Designing a minibinder against a Hyphomicrobiales DUF2019 protein

Target, a DUF2019 domain-containing protein: MRSRASLIELDSTDALVEEFEKICLDQYECLLDRKIARYNRLVDKIIIILDELKLRSERQRLLPLLSHKNRQVRYQAAMATLLVAPARAKEALERLSKSHEFPQAADASIALDKLADGSFVPS

Starting binder, 90 residues: MNEGLKKRVLDKIAEKEELPEELAADIEAAENALEFFQLVYRFIRREKKKAVAADDEEHLELLAELVDFMADVYKQYRAEEGIGDFKYGQ

Here is the predicted structure of the unmutated complex.
């Protein structure tokens, strides 16, 4: 596959948000299918998109995804928007944690603990 | 599936909750860690509904302790499986 970094630099912000959602849905299926290597490659693609949105100052465009029906999309959108909307993002993580729907509930709990003790600082 | 990890979780549940026979059988039959975690979190959801309905604050606190324990166990599982997500502690 071609480098997504070069393609993403040319894509509209709407296209970046759409790709972010698609990648998160793919990750959800990877967790169900135990495709860990693919899951990790998708993390790399998410980082590329988030870096580009940060350069454009448009990370807030992911905020509507905090209400997405898929919990992996909600989790990743929450992590992605902690810097630009910390209260809303933290609330989304708390809802995921309290839902006890695995694995996003566990991931959200870990993230909240790391935010609280300062071992994770959003960027 | 790491059998030591399964035993740790089952022992922890027994400290705090009585494990229904049906759930114990499902957990024993679980073929991988993800199935195991799903079953335990399903148990937690069921017990939380019961505790809320009964306004049982002590039960809710015991469930919260179990959830914290499960997050630690899951963190170990992620490390063992190489599941990446984010870099923390930088």
């Amino acid at each position: 596959m071609r480098s997504r970094a070069s393609l993403i630099e040319l894509d509209s912000t709407d296209a970046l948000v759409e790709e972010f959602e698609k990648i998160c849905l793919d990750q959800y299926e990877c967790l169900l299918d135990r495709k860990i290597a693919r899951y990790n490659r998708l993390v790399d693609k998410i980082i590329i998109i988030l870096d580009e949105l940060k350069l454009r100052s448009e990370r807030q465009r992911l905020l509507p995804l905090l209400s997405h029906k898929n919990r992996q999309v909600r989790y990743q959108a929450a992590m992605a928007t902690l810097l630009v909307a910390p209260a809303r993002a933290k609330e989304a993580l708390e809802r995921l944690s309290k839902s006890h729907e695995f694995p996003q509930a566990a991931d959200a709990s870990i993230a909240l603990d790391k935010l609280a003790d300062g071992s994770f600082v959003p960027s | 599936m790491n059998e030591g990890l399964k035993k740790r979780v089952l022992d922890k549940i027994a400290e705090k909750e009585e494990l229904p026979e049906e759930l114990a059988a499902d957990i024993e039959a679980a073929e991988n860690a993800l199935e195991f975690f799903q079953l335990v979190y399903r148990f937690i959801r069921r017990e939380k509904k019961k505790a809320v309905a009964a306004d049982d604050e002590e039960h809710l606190e015991l469930l919260a302790e179990l959830v914290d324990f499960m997050a630690d166990v899951y963190k170990q599982y992620r490390a063992e499986e190489g599941i990446g997500d984010f870099k923390y502690g930088q």

The target site is mostly helical, with a loop that presents His100, Glu101 and Phe102. The binder's third helix lies against this loop, its fourth meets target Asp107 and Ile110, and its tail reaches target Asn40, Met79 and Phe120. All structures and binding effects described here are computed, and none has been measured. Each variant is compared with the template, the best design up to that point.

1. L34Y edits a third-helix leucine that touches target Arg34 and Phe102. Predicted affinity increases, and this variant becomes the template. The tyrosine keeps both contacts and adds target Leu31 and Pro103, so its larger ring probably covers more of this largely nonpolar patch.

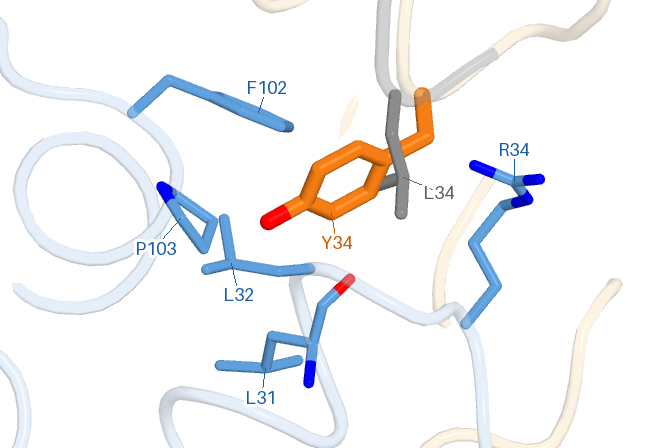
L34Y beside target Leu31, Arg34, Phe102 and Pro103, with the old side chain gray, the new one orange and target residues blue. In every panel, a dashed line is a polar contact in that particular model; the description keeps to bonds found in a majority of the models.

2. N32D and G84K alter two loops, where binder Asn32 rests against target Arg34 and Gly84 makes a backbone hydrogen bond to target Asn40. The pair is predicted to be advantageous and is carried forward. Asp32 forms a salt bridge with target Arg34. Lys84 keeps the backbone bond, lies along target Asn40 and Val43, and pairs with Asp44. Either charge match could explain the gain, which comes despite binder Phe86 leaving target Ile110, Ala111 and Lys114.

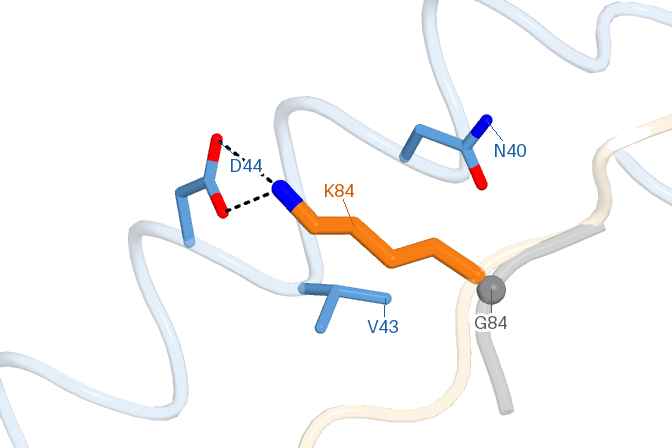
G84K with target Asn40, Val43 and Asp44.

3. Y74E replaces a fourth-helix tyrosine that contacts target Phe102, Pro103, Ala106 and Ile110 and hydrogen-bonds to Asp107. Predicted affinity decreases sharply, and the edit is dropped. The complex can no longer be modelled with confidence. Glutamate probably fails to fill the ring's space while bringing a negative charge near target Asp107.

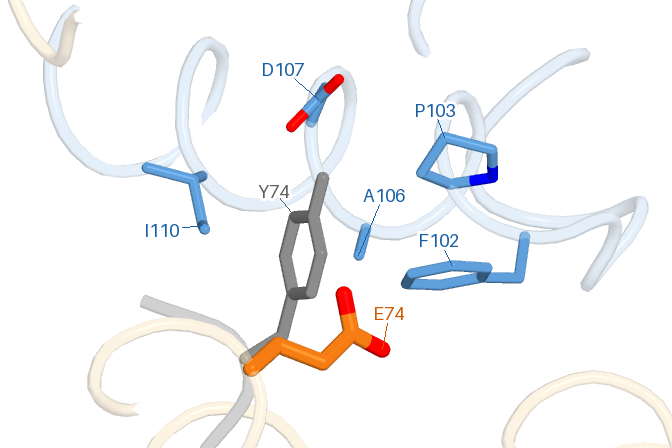
Y74E with target Phe102, Pro103, Ala106, Asp107 and Ile110.

4. R45M and K75V remove two positive charges. Binder Arg45 lies against target His100 and hydrogen-bonds to its backbone, while Lys75 touches target Ile110. The combination is predicted to be severely damaging and is discarded. Both replacements still touch their partners, but methionine cannot make the hydrogen bond. Binder Lys48 also loses its bond to the target Lys98 backbone, and binder Val67 leaves His100. A loosened hold on this loop may contribute, though neither edit is isolated.

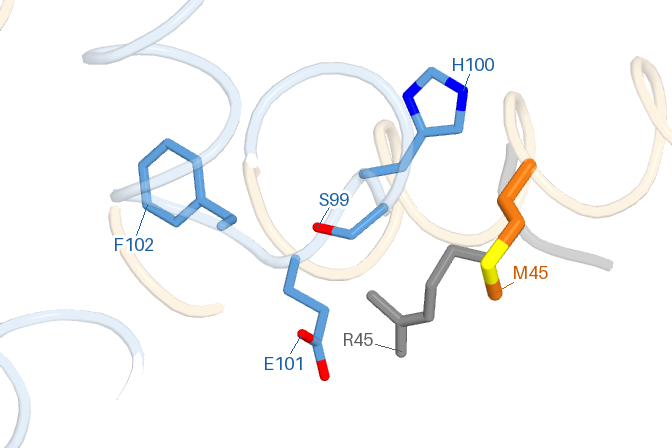
R45M with target Ser99, His100, Glu101 and Phe102.

5. R78E and E81D fall in the fourth helix, where Arg78 forms a salt bridge with target Asp107 and Glu81 grazes target Ile36. A large decrease in predicted affinity leaves the template in place. Glu78 now puts a like charge beside Asp107, and Asp81 makes no lasting contact. Turning attraction into repulsion is the likelier cause, although both edits are present.

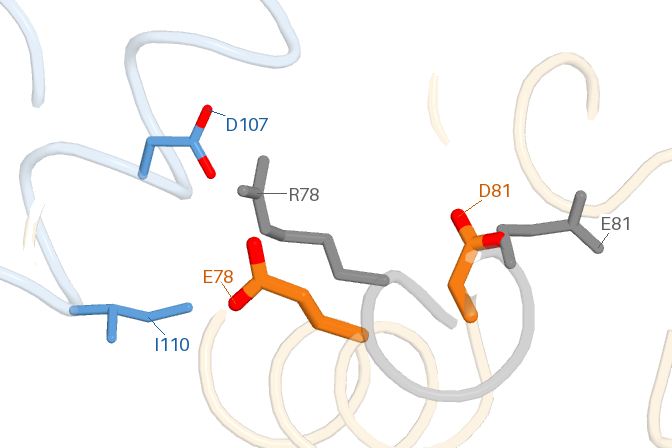
R78E and E81D with target Asp107 and Ile110.

6. F37M and L39A change the third helix, where Phe37 sits against target Phe102 and Leu39 has no persistent target contact. Predicted affinity increases, and both edits join the template. Met37 still meets Phe102, Ala39 stays clear of the target, and binder Glu35 gains a salt bridge with target Arg34. The helix may settle differently, but the contacts do not clearly explain the gain.

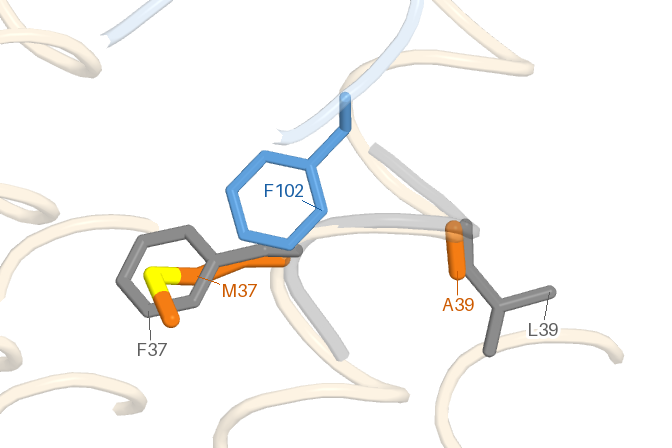
F37M and L39A with target Phe102.

7. E35D shortens the binder acid paired with target Arg34, and Y88M replaces a tail residue touching target Lys114 and Phe120. The edits are predicted to be tolerated, with no gain, so the template stands. Asp35 preserves the salt bridge, whereas Met88 makes no stable contact. The contacts of binder Tyr88 therefore seem to add little.

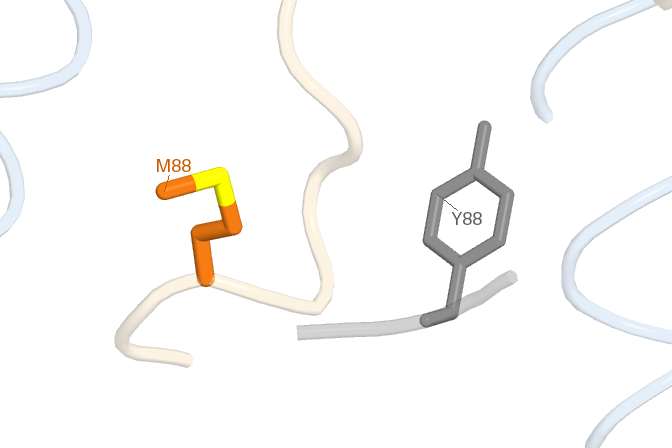
Y88M, with the old binder laid onto the new pose and no target residue close enough to draw.

8. Q38E and Y41F edit two binder residues against target Phe102, with Tyr41 also touching target His100. Predicted affinity is essentially unchanged, and neither edit is kept. Both replacements retain these contacts, suggesting that the hydroxyl at position 41 is dispensable.

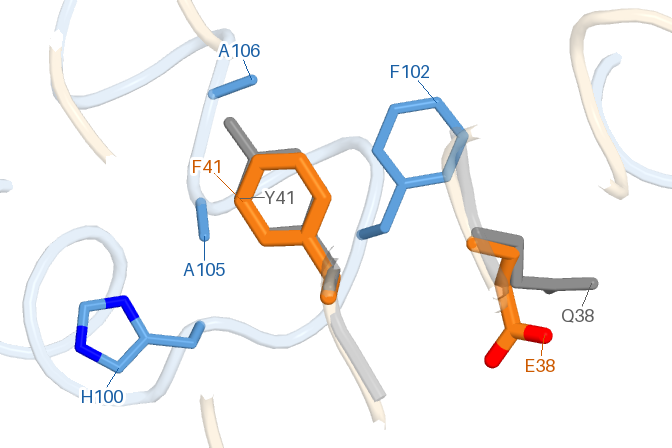
Y41F and Q38E with target His100, Phe102, Ala105 and Ala106.

9. Y41M removes that same ring, and K48N replaces the lysine bonded to the target Lys98 backbone. Predicted affinity decreases, and the variant is set aside. Met41 still touches target His100 and Phe102, while Asn48 trades the bond for contact with His100. Binder Arg45 shifts its hydrogen bond to the target Ser99 backbone, binder Ile44 leaves His100, and binder Tyr74 loses its bond to target Asp107. A flexible methionine may support this arrangement less well than a ring, but Asn48 could also be responsible.

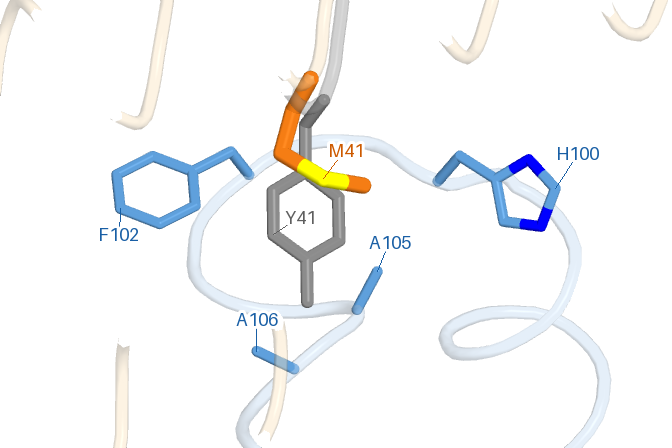
Y41M with target His100, Phe102, Ala105 and Ala106.

10. K87F edits a tail lysine that touches target Phe120. It is predicted to be tolerated, without displacing the template. The phenylalanine adds target Met79, Ala111 and Lys114, yet this wider contact brings no evident benefit, perhaps because the tail is mobile.

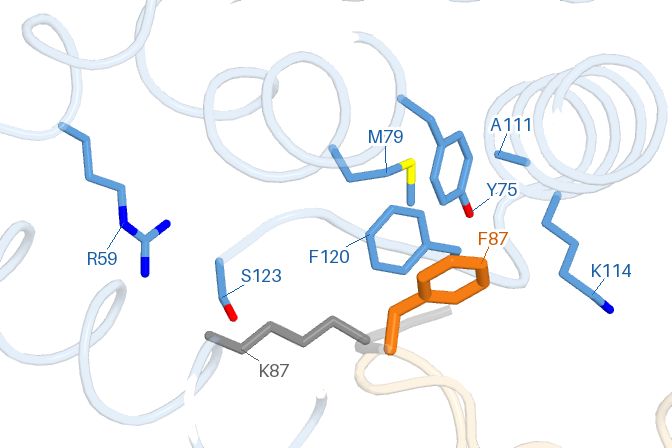
K87F with target Met79, Ala111, Lys114 and Phe120.

11. Q38E and K87F are combined, replacing residues that touch target Phe102 and Phe120, respectively. Predicted affinity holds level, and the template is retained. Phe87 makes the same broad contacts, while Glu38 only brushes Phe102. Neither position appears to limit the interface.

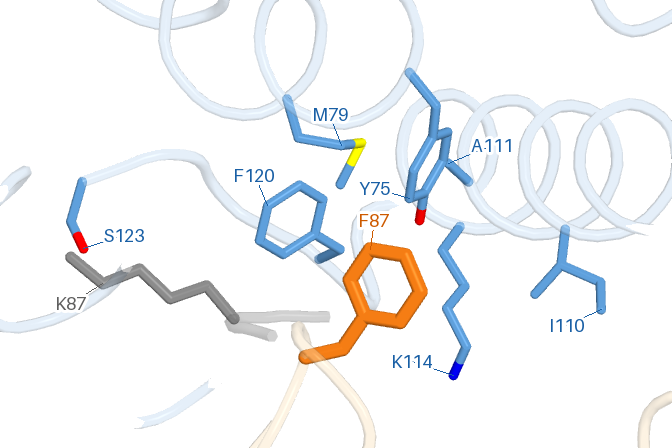
K87F with target Met79, Ile110, Ala111, Lys114 and Phe120.

12. D32N reverts the aspartate paired with target Arg34, while Q38E again replaces the glutamine on target Phe102. The pair is predicted to be neutral and is not adopted. Asn32 touches Arg34 and Glu38 touches Phe102, but the salt bridges from binder positions 32 and 35 both vanish, as does binder Tyr34's contact with Arg34. These links seem dispensable, which points indirectly to G84K as the useful edit in variant 2.

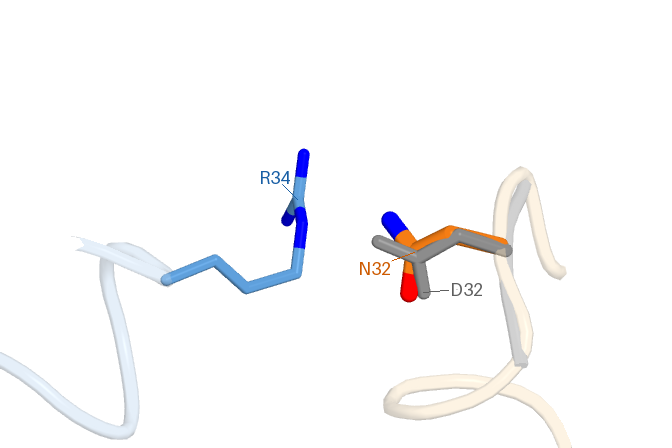
D32N with target Arg34.

13. Q38L and K48A put nonpolar residues in place of the glutamine on target Phe102 and the lysine bonded to the target Lys98 backbone. Predicted affinity barely moves, so the template stays. Leu38 keeps the contact, and Ala48 only grazes target His100. Binder Arg45 leaves His100 for the target Ser99 backbone and a salt bridge with Glu101, which may offset the lost bonds.

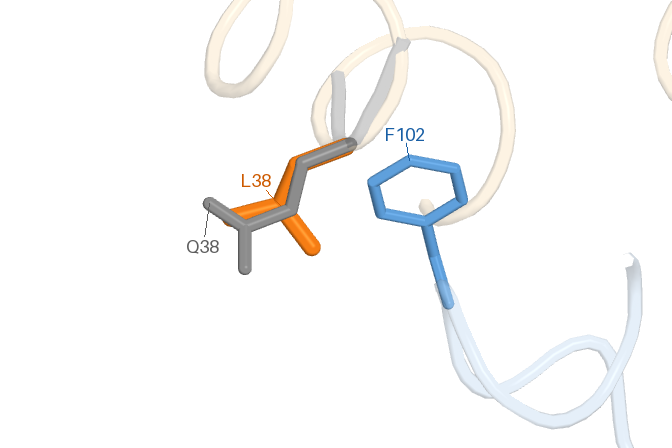
Q38L with target Phe102.

14. Y34I replaces the tyrosine spanning target Leu31, Arg34, Phe102 and Pro103, and K84E reverses the charge paired with target Asp44. Together they are predicted to be damaging and are rejected. Ile34 loses target Leu31 and Pro103, while Glu84 leaves target Val43 and sits close to the like-charged Asp44. Binder Glu81 takes over from Asp32 and Glu35 in pairing with target Arg34. Reduced coverage and repulsion are both plausible causes.

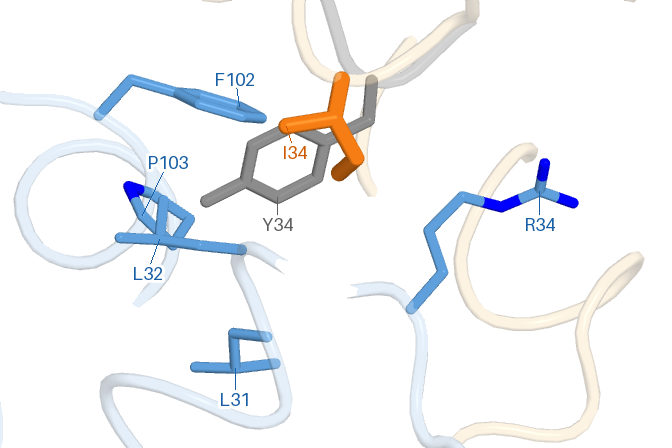
Y34I with target Leu31, Arg34, Phe102 and Pro103.

15. K48S and Y88N remove the lysine bonded to the target Lys98 backbone and the ring touching target Lys114 and Phe120. Both are predicted to be tolerated together, and the template is unchanged. Ser48 skims target His100, Asn88 has no sustained contact, and binder Arg45 again exchanges its His100 bond for a salt bridge with target Glu101. Neither original side chain appears essential.

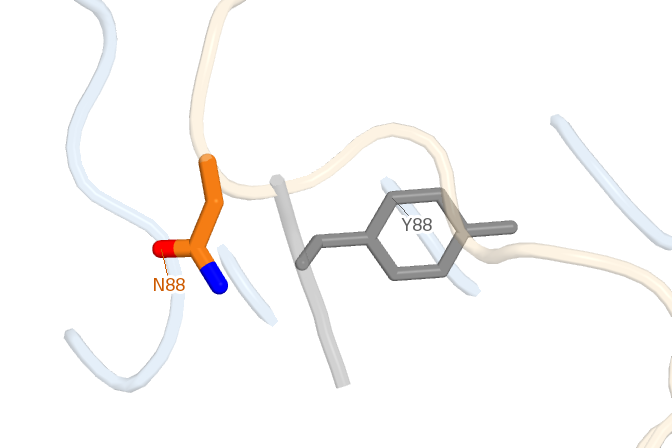
Y88N, with the old binder laid onto the new pose and no target residue near enough to show.

16. Q38E alone replaces the glutamine against target Phe102. Predicted affinity stays about the same, and the edit is not kept. Glutamate retains the contact, probably because its shape is so similar.

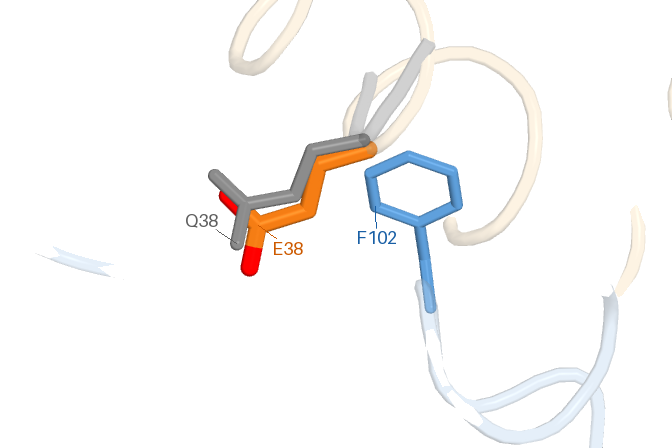
Q38E with target Phe102.

The best design is variant 6, which carries N32D, L34Y, F37M, L39A and G84K. Its interface is confidently modelled, and its predicted affinity is far higher than that of the starting binder.

Final binder: MNEGLKKRVLDKIAEKEELPEELAADIEAAEDAYEFMQAVYRFIRREKKKAVAADDEEHLELLAELVDFMADVYKQYRAEEGIKDFKYGQ

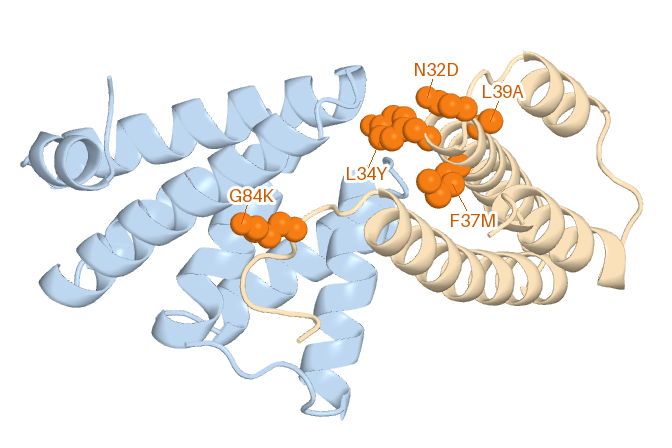
The final complex, with the target pale blue, the binder pale orange and side chains that differ from the start as orange spheres.

The predictions favor a binder that surrounds target Phe102 and Pro103 with aromatic side chains, and single edits support tyrosine at binder positions 34 and 74. Paired edits suggest, less directly, a ring at 41, methionine at 37 with alanine at 39, and keeping Arg45 near the target's His100 loop together with Lys75 on target Ile110. The target's acids appear to want positive partners, namely binder Arg78 for Asp107 and binder Lys84 for Asp44. Binder positions 38, 48, 87 and 88 accept varied side chains, and salt bridges to target Arg34 look optional. The predictions chiefly argue against acidic residues at binder positions 74, 78 and 84, and against shrinking the rings around target Phe102 at binder positions 34, 41 and 74.